Fitting an antibody to an AMP-binding enzyme from Burkholderia pseudomallei

How does a binder cover a surface where charged side chains lie right beside oily ones? Covering nonpolar groups is generally favorable, but covering a charge strips away its water and usually calls for a polar partner. That is the problem posed by this site, a patch of strands and loops on an AMP-binding enzyme from Burkholderia pseudomallei. Nothing here is tested at the bench: all structures and binding effects are predictions.

The target, possibly a single domain of the enzyme: ICGFRIELGEIEAQLAKVAGVRETVVLARDSGSPAGEKRLVAYYTGNADVAALREQATRHLPAYMVPSAYVRLDAWPLTPN

The starting antibody Fv: VH: EVQLQQSGAELVKPGASVKLSCKASGYTSPVYTVHWVKQRPGRGLEWIGRIFSLKDPVKYNLKFKSKATLTVDKPSSTAYMQLSSLTSEDSAVYYCARQDYDEGSYRMYWGQGTTLTVSS VL: QAVVTQESALTTSPGETVTLTCRSSTGAVTTSNFANWVQEKPRHLFTGLIGGTSNRIPGVPARFSGSLIGNKAALTITGAQTEDEAIYFCALLLNDLRVFGGGTKLTVL

The two are predicted to dock like this:
Amino acid sequence: ICGFRIELGEIEAQLAKVAGVRETVVLARDSGSPAGEKRLVAYYTGNADVAALREQATRHLPAYMVPSAYVRLDAWPLTPN
Amino acid sequence: EVQLQQSGAELVKPGASVKLSCKASGYTSPVYTVHWVKQRPGRGLEWIGRIFSLKDPVKYNLKFKSKATLTVDKPSSTAYMQLSSLTSEDSAVYYCARQDYDEGSYRMYWGQGTTLTVSS
Amino acid sequence: QAVVTQESALTTSPGETVTLTCRSSTGAVTTSNFANWVQEKPRHLFTGLIGGTSNRIPGVPARFSGSLIGNKAALTITGAQTEDEAIYFCALLLNDLRVFGGGTKLTVL
Repeated sequence: ICGFRIELGEIEAQLAKVAGVRETVVLARDSGSPAGEKRLVAYYTGNADVAALREQATRHLPAYMVPSAYVRLDAWPLTPN
Repeated sequence: EVQLQQSGAELVKPGASVKLSCKASGYTSPVYTVHWVKQRPGRGLEWIGRIFSLKDPVKYNLKFKSKATLTVDKPSSTAYMQLSSLTSEDSAVYYCARQDYDEGSYRMYWGQGTTLTVSS
Repeated sequence: QAVVTQESALTTSPGETVTLTCRSSTGAVTTSNFANWVQEKPRHLFTGLIGGTSNRIPGVPARFSGSLIGNKAALTITGAQTEDEAIYFCALLLNDLRVFGGGTKLTVL
């Protein structure tokens, strides 16, 4: 985003450590601004607390890698429970 | 906001196949799910299945697993459902419903329905 | 074989508060069941109202709200209006499948 390379998998790995998270995917999405700015959005499955996800990311990642939004999906993983 | 336009009514013979479409227009998310739903008079709504834009793309209601095939063409934002080996039990109105995943909101939209008549 | 059960019919009057419920045969409804509420009006007009238990879909009037009450999903209409006369379906995520209830016919007299 700010000229740094961002490894989305590194963000996903940190979020996957939160209790209740089953799967995550992080995308750099358009913010909707005219300048074409990007923001990081984390999508996850499982019953996890967004505050816990944000804290995990803030604690273990540089600020520019912390997702600005966390969206819980009702789409289901391939693996059995 | 998203608008969903479904393909027009179909009249087909038993044993044939049909491919129904559902085109999304307007502000859309790259992360979405499209559901397909069957409605017959007196039978309520039956969930056929869904296709997810990212992982684990297709899930079917077991009742429809050998009947329906769900696909999506991402560049055109068009979802498709193919129904095979049609019988009179497949005569119904079929809806697509699209859920776009965005922060801070839960957006879900329904198409206008496609009437399928299977007649010998 | 999960079944989702709704009241078959309810009657209310303009200005009244009415609550529709949605029960699962598999147990208590939680936020992990992602309850969705959809309104059907004549000529097969379907409008999504509530998604993910309590999230009002953009453009839906504020009188519609979703919640969990007594192990059920609930749709509450606060200050019902005559145009709210419709059939209301809920759908629950149960064992990775969406299961619709039979629908509640709401009459506003």

Antibody residues carry H: for the heavy chain or L: for the light chain, and target residues have no prefix. Numbering is sequential along each chain. Initially, the heavy-chain binding loops (CDRs) reach R29, R39, Y43 and the stretch from A69 to W76, while the light-chain loops meet R72, L73, D74 and W76. Each candidate is built from, and compared with, the current lead, the best design so far.

Q: What does H:D102E do in CDR-H3?

A: It is predicted to improve binding and becomes the current lead. Glutamate keeps aspartate's salt bridge to R29, and its extra carbon may let the charges meet more comfortably. The contacts alone do not explain the gain, since the hydrogen bonds from H:S29 and the H:Y101 backbone to R29 disappear.

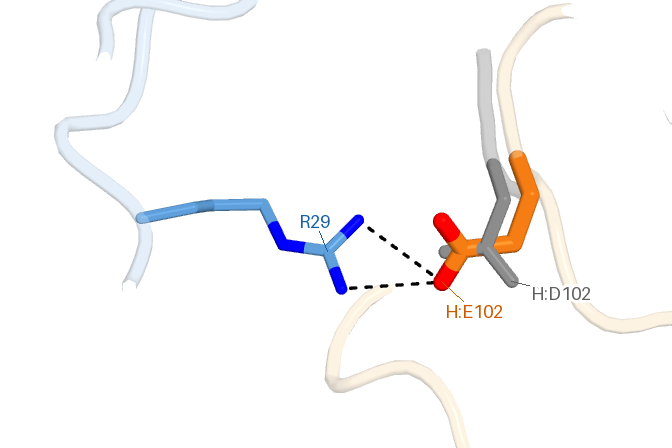
H:D102E beside R29, with the old side chain gray, the new one orange and target residues blue. Only one of the repeated predictions is pictured each time, with dashes for its possible hydrogen bonds; only those that persist from model to model count as bonds in the text.

Q: How do H:P57M in CDR-H2 and L:F34R in CDR-L1 fare together?

A: They score far below the current lead. Methionine reaches L78 and T79, but the pose shifts. The L:F34 ring lay against R72, L73 and D74; arginine pairs with D74 yet puts a positive charge near R72, a plausible source of repulsion.

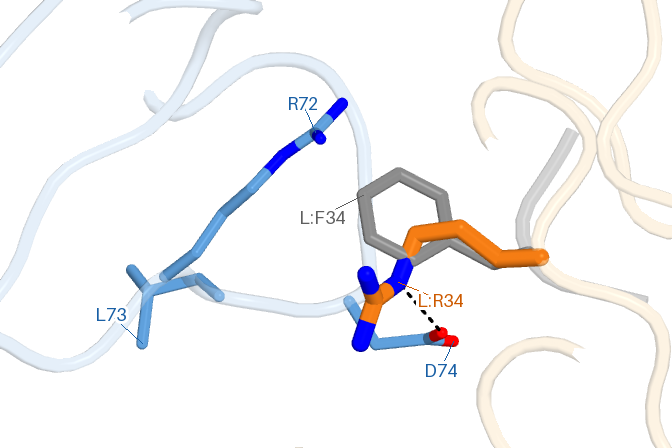
L:F34R with target residues R72, L73 and D74.

Q: What about H:V31I in CDR-H1, H:L54I in CDR-H2 and L:F34L?

A: This set is predicted to be severely damaging. The original residues touch Y43, V25 and the R72 to D74 stretch, respectively. All stay hydrophobic, so shape may matter, but the candidate has no reliable pose to inspect.

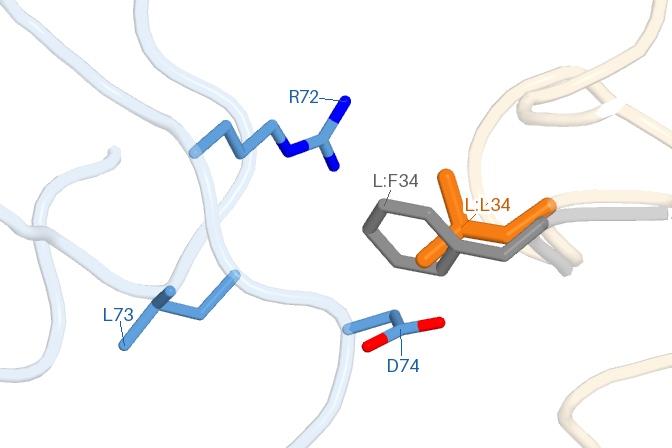
L:F34L overlaid on the earlier design's pose, with R72, L73 and D74.

Q: What follows from H:P57K, H:Y101P in CDR-H3 and L:S32D in CDR-L1?

A: Predicted binding is greatly impaired, and the docking becomes uncertain. H:P57 had no stable contact, and L:S32 hydrogen-bonded to R72. Proline cannot reproduce the tyrosine's packing on L73 or its hydrogen bond to D74, which makes it a suspect, though the changes cannot be separated.

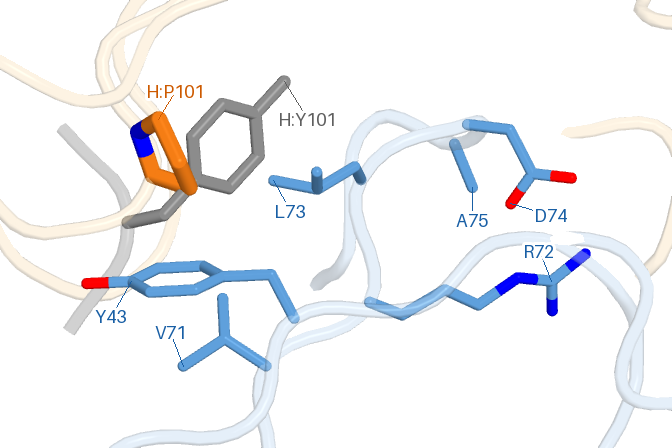
H:Y101P with Y43 and target residues V71 to A75.

Q: Suppose L:S32D comes with H:Q99K in CDR-H3 and L:I57N in CDR-L2?

A: The combination is predicted to be advantageous and is carried forward. H:K99 forms a salt bridge with D74, which glutamine only grazed, and L:D32 turns the hydrogen bond to R72 into a salt bridge. Position L:57 makes no lasting contact either way, while H:Y101 gains packing against Y43 and D74. Matching the neighboring opposite charges probably helps, although no single change can claim the credit.

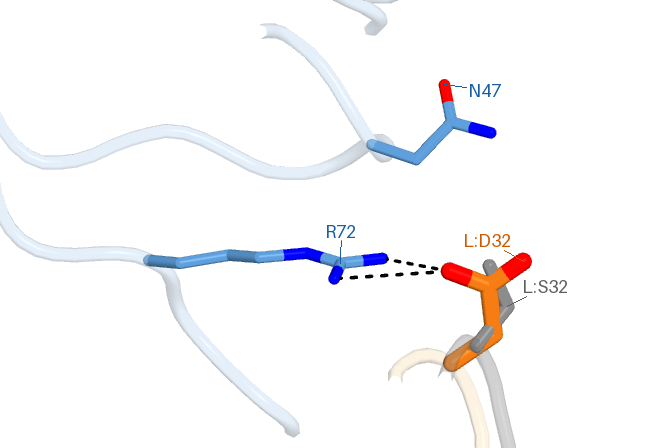
L:S32D with target residues N47 and R72.

Q: What happens with H:Y101W and L:D32N?

A: The pair scores far below the current lead. Tryptophan still lies against V71, L73 and D74, but loses Y43 and the hydrogen bond to D74. Asparagine reduces the R72 salt bridge to a hydrogen bond. Similar shapes apparently do not make up for the missing polar chemistry.

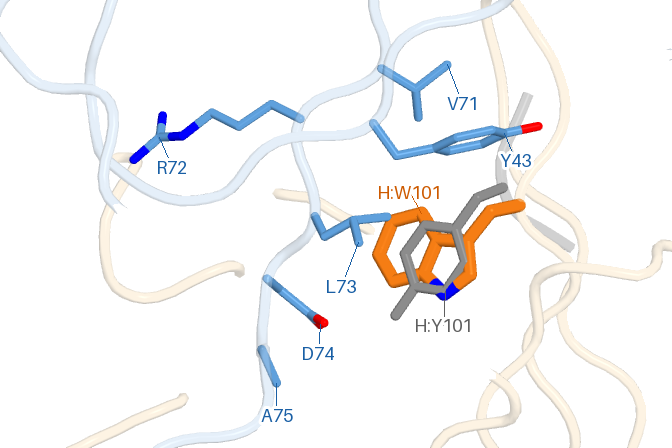
H:Y101W with Y43 and target residues V71 to A75.

Q: How does H:V31I fare alongside L:D32L?

A: These changes are predicted to impair binding heavily. Isoleucine adds L27 to valine's contact with Y43, while H:Y101 loses Y43. Leucine rests against N47 and R72 but cannot answer the arginine's charge. That may outweigh both the added packing and a salt bridge gained between H:E103 and R39.

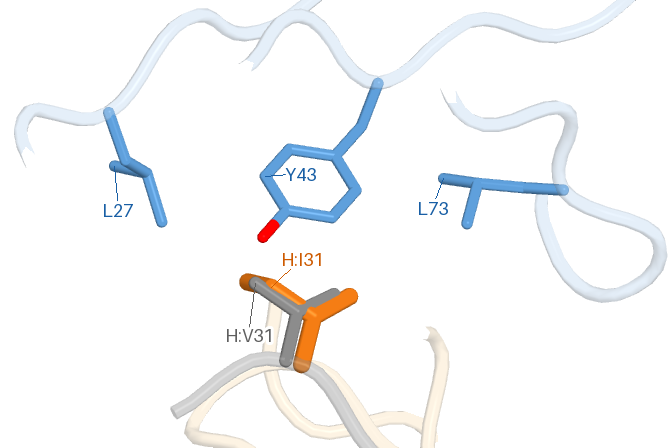
H:V31I with target residues L27, Y43 and L73.

Q: What comes of H:S29Y in CDR-H1, H:Y101I and L:D96V in CDR-L3?

A: The prediction is severe damage, with no trustworthy pose. In the current lead, H:S29 hydrogen-bonds to R29, L:D96 touches W76, and H:Y101 spans Y43, V71, L73 and D74. Isoleucine lacks both the ring and the hydroxyl, a possible cause.

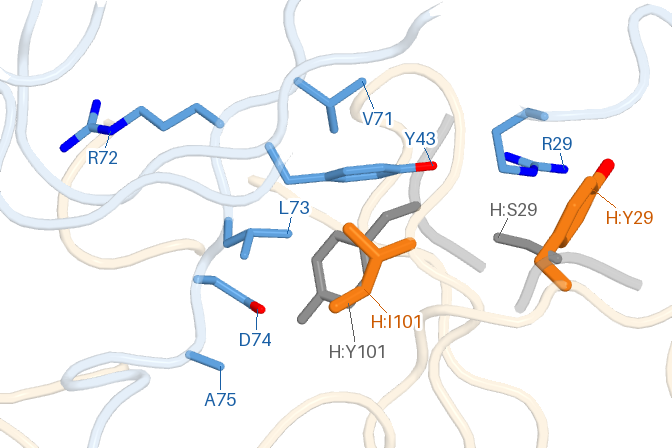
H:Y101I and H:S29Y with R29, Y43 and target residues V71 to A75.

Q: What if CDR-H1 takes H:S29Q, H:V31I and H:T33L?

A: The candidate scores far below the current lead. Glutamine keeps the hydrogen bond to R29, isoleucine again reaches L27, and leucine settles against A75, which threonine only brushed. H:E103 gains R39, but H:E102 loses its salt bridge to R29. Perhaps the bulkier loop disturbs that pairing.

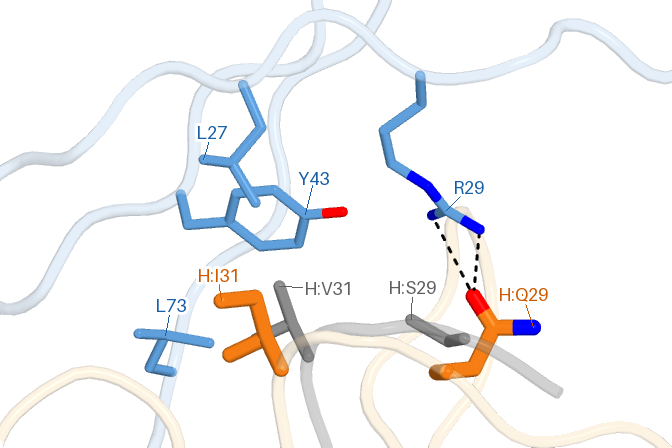
H:V31I and H:S29Q with L27, R29, Y43 and L73.

Q: What is the effect of H:L54M, L:D32G and L:F34K?

A: They are predicted to be highly damaging. Methionine sits more closely against V25, and H:Y27 gains contacts around R29. However, glycine abandons R72, lysine keeps only D74 of the ring's partners, and L:R98 loses its salt bridge to D74. The weakened light-chain grip is the likely cost.

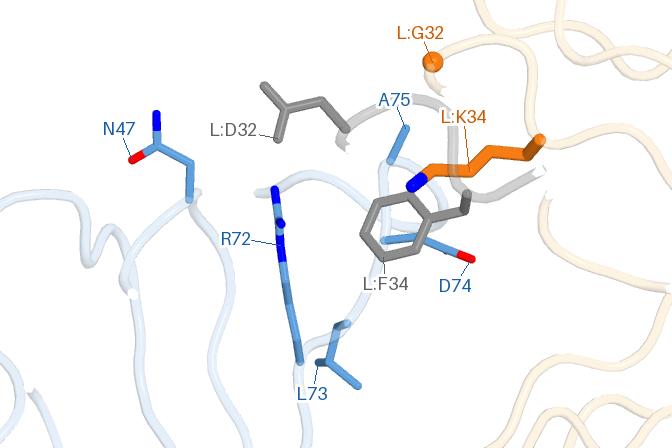
L:F34K and L:D32G with N47 and target residues R72 to A75.

Q: How about H:K99Y and H:E103D in CDR-H3, with L:F34Y?

A: Predicted binding suffers greatly, and no dependable pose emerges. Tyrosine removes the H:K99 charge facing D74, aspartate shortens a side chain that reached R54 and A69, and L:Y34 adds a hydroxyl to the ring beside R72. Any of these could be responsible.

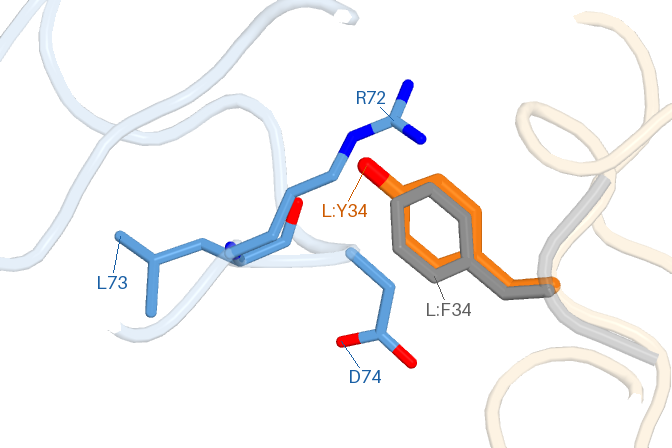
L:F34Y overlaid on the earlier design's pose, with R72, L73 and D74.

Q: What results from H:S29P, H:Y101T and L:T31D in CDR-L1?

A: The set scores far below the current lead, with its placement unresolved. Proline cannot supply serine's hydrogen bond to R29, and L:T31 had only skimmed R72. Threonine keeps a hydroxyl at H:101 but probably lacks the reach and broad face of tyrosine.

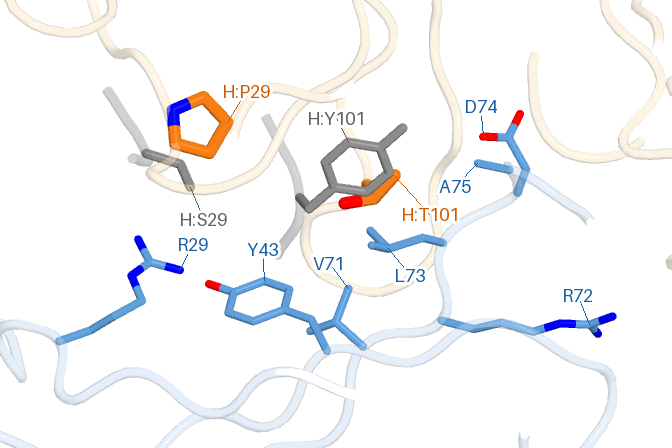
H:Y101T and H:S29P with R29, Y43 and target residues V71 to A75.

Q: What does H:Y27W do alone in CDR-H1?

A: It is predicted to be tolerated, with no clear gain, so the current lead stays. Tyrosine grazes R29 and D30, and tryptophan grazes only R29. This position seems too peripheral for a larger ring to matter.

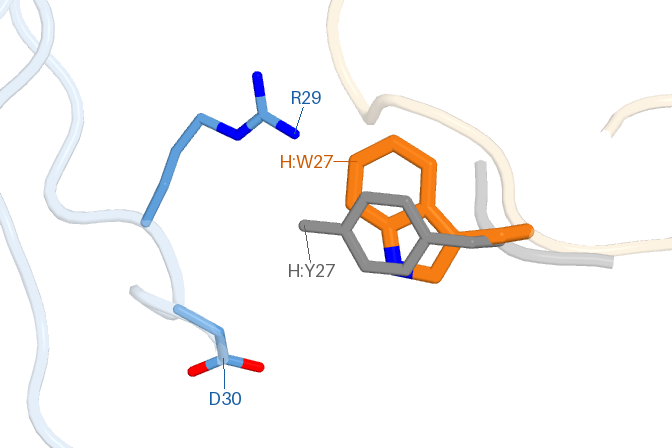
H:Y27W with target residues R29 and D30.

Q: What happens with H:R50M in CDR-H2, plus H:E102V and H:E103M?

A: They are predicted to impair binding sharply. H:M50 lies against A75 and P77, where arginine brushed A75 and W76, and H:M103 meets R39 and V41. But the glutamates' salt bridges to R29 and R54 vanish, and the pose moves. Nonpolar contact seems a poor substitute beside these arginines.

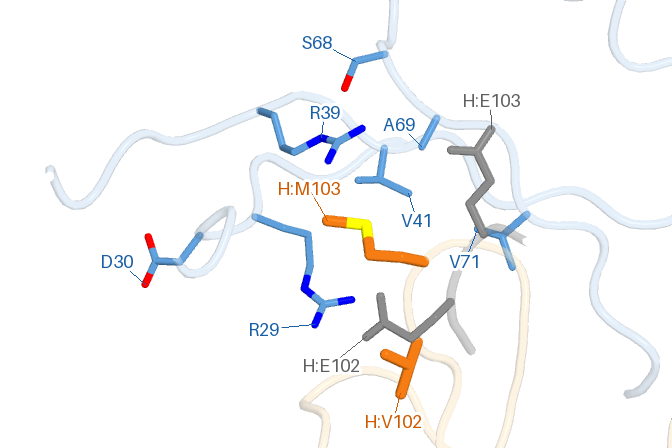
H:E103M and H:E102V with nearby target residues, including R29, R39, V41 and A69.

Q: How do H:F52L and H:K55F fare in CDR-H2?

A: This pair scores above the current lead and replaces it. Leucine keeps A75 and trades L73 for L78. Phenylalanine lies along L78, T79 and P80, where lysine made only glancing contact. H:P57 also meets P77, and H:R50 hydrogen-bonds to the W76 backbone. This largely nonpolar target loop plausibly suits a ring better than a charge, though neither change is tested alone.

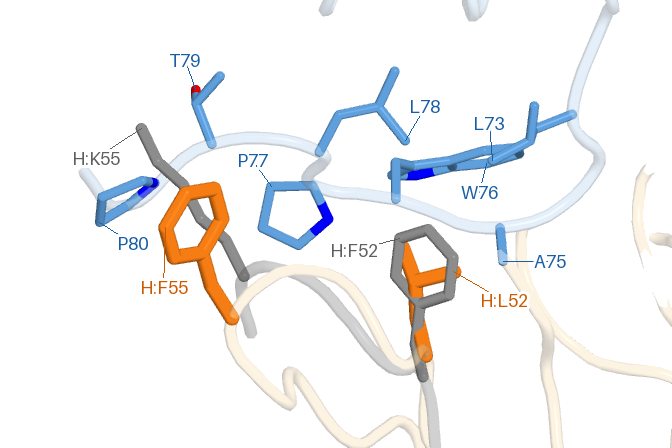
H:F52L and H:K55F with L73 and target residues A75 to P80.

Q: What about H:P57G, with L:L93F and L:L94I in CDR-L3?

A: They are predicted to be tolerated but score about level, and are not kept. Phenylalanine adds A75 to leucine's contacts with D74 and W76, while glycine gives up P77. Position L:94 stays clear of the target. Gains and losses may cancel.

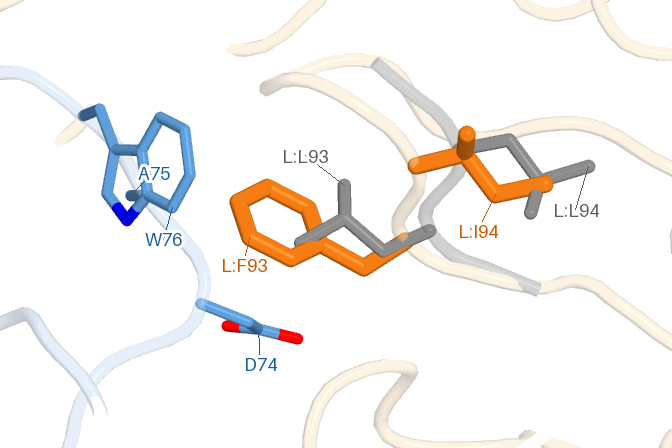
L:L93F and L:L94I with D74, A75 and W76.

Q: And if L:L93F comes with H:Y106Q and H:R107S in CDR-H3?

A: This combination is predicted to improve binding and becomes the current lead. L:F93 touches D74 and W76, as leucine did, and neither heavy-chain position holds a steady contact before or after. CDR-H2 rearranges: H:L54 gains V25 and L27 and H:L52 gains P77, while H:F55 loses T79 and P80. The benefit may be indirect, as the changed residues' contacts do not explain it.

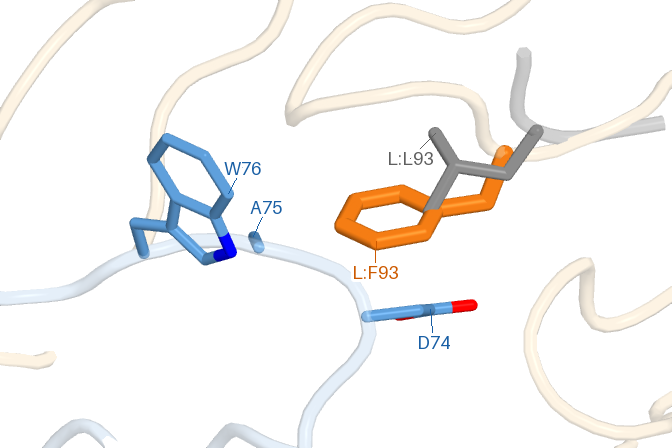
L:L93F with target residues D74, A75 and W76.

Q: What follows from H:V31W, H:V58T in CDR-H2 and H:E102V?

A: The candidate scores below the current lead. Tryptophan spreads from Y43 onto V25, L27, L73 and P77, but H:L54 loses L27 and Y43, suggesting competition for space. Threonine preserves the backbone hydrogen bond to N81. Valine again forfeits the R29 salt bridge, a likely cost.

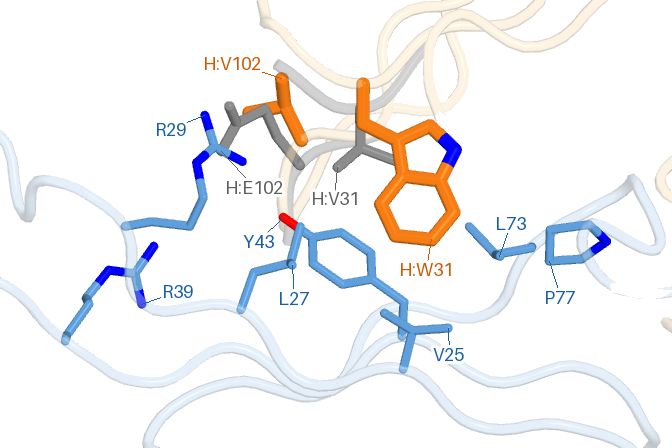
H:V31W and H:E102V with nearby target residues, including V25, L27, R29 and Y43.

The best design overall carries H:F52L, H:K55F, H:Q99K, H:D102E, H:Y106Q, H:R107S, L:S32D, L:I57N and L:L93F. It scores far above the start, and its interface is predicted with confidence.

Its sequence: VH: EVQLQQSGAELVKPGASVKLSCKASGYTSPVYTVHWVKQRPGRGLEWIGRILSLFDPVKYNLKFKSKATLTVDKPSSTAYMQLSSLTSEDSAVYYCARKDYEEGSQSMYWGQGTTLTVSS VL: QAVVTQESALTTSPGETVTLTCRSSTGAVTTDNFANWVQEKPRHLFTGLIGGTSNRNPGVPARFSGSLIGNKAALTITGAQTEDEAIYFCALFLNDLRVFGGGTKLTVL

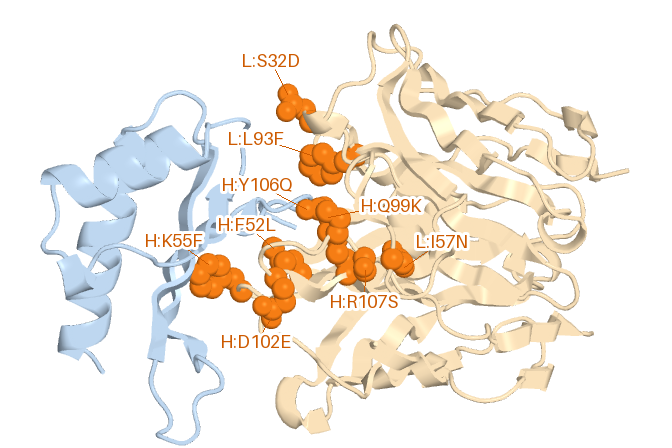
The final complex, with the target pale blue, the binder pale orange and side chains that differ from the start as orange spheres.

So what does this target want? The predictions favor an opposite charge for each key charged residue: glutamate at H:102 for R29, aspartate at L:32 for R72, and H:K99 with L:R98 for D74. Around D74 they favor tyrosine at H:101, offering both broad packing and a hydrogen bond, and phenylalanine at L:34. Every candidate replacing either ring scores far lower, though always with other changes present.

Over the nonpolar patch of V25, L27, Y43 and A75 to L78, the predictions favor hydrophobic side chains: H:L52, H:L54, H:F55 and a compact H:V31, with L:F93 beside W76. They disfavor a positive charge next to R72, trading salt bridges for oily contact, and sets of changes that enlarge H:V31. Extra contact alone is a poor guide here; the favored designs add packing while keeping the key charges paired.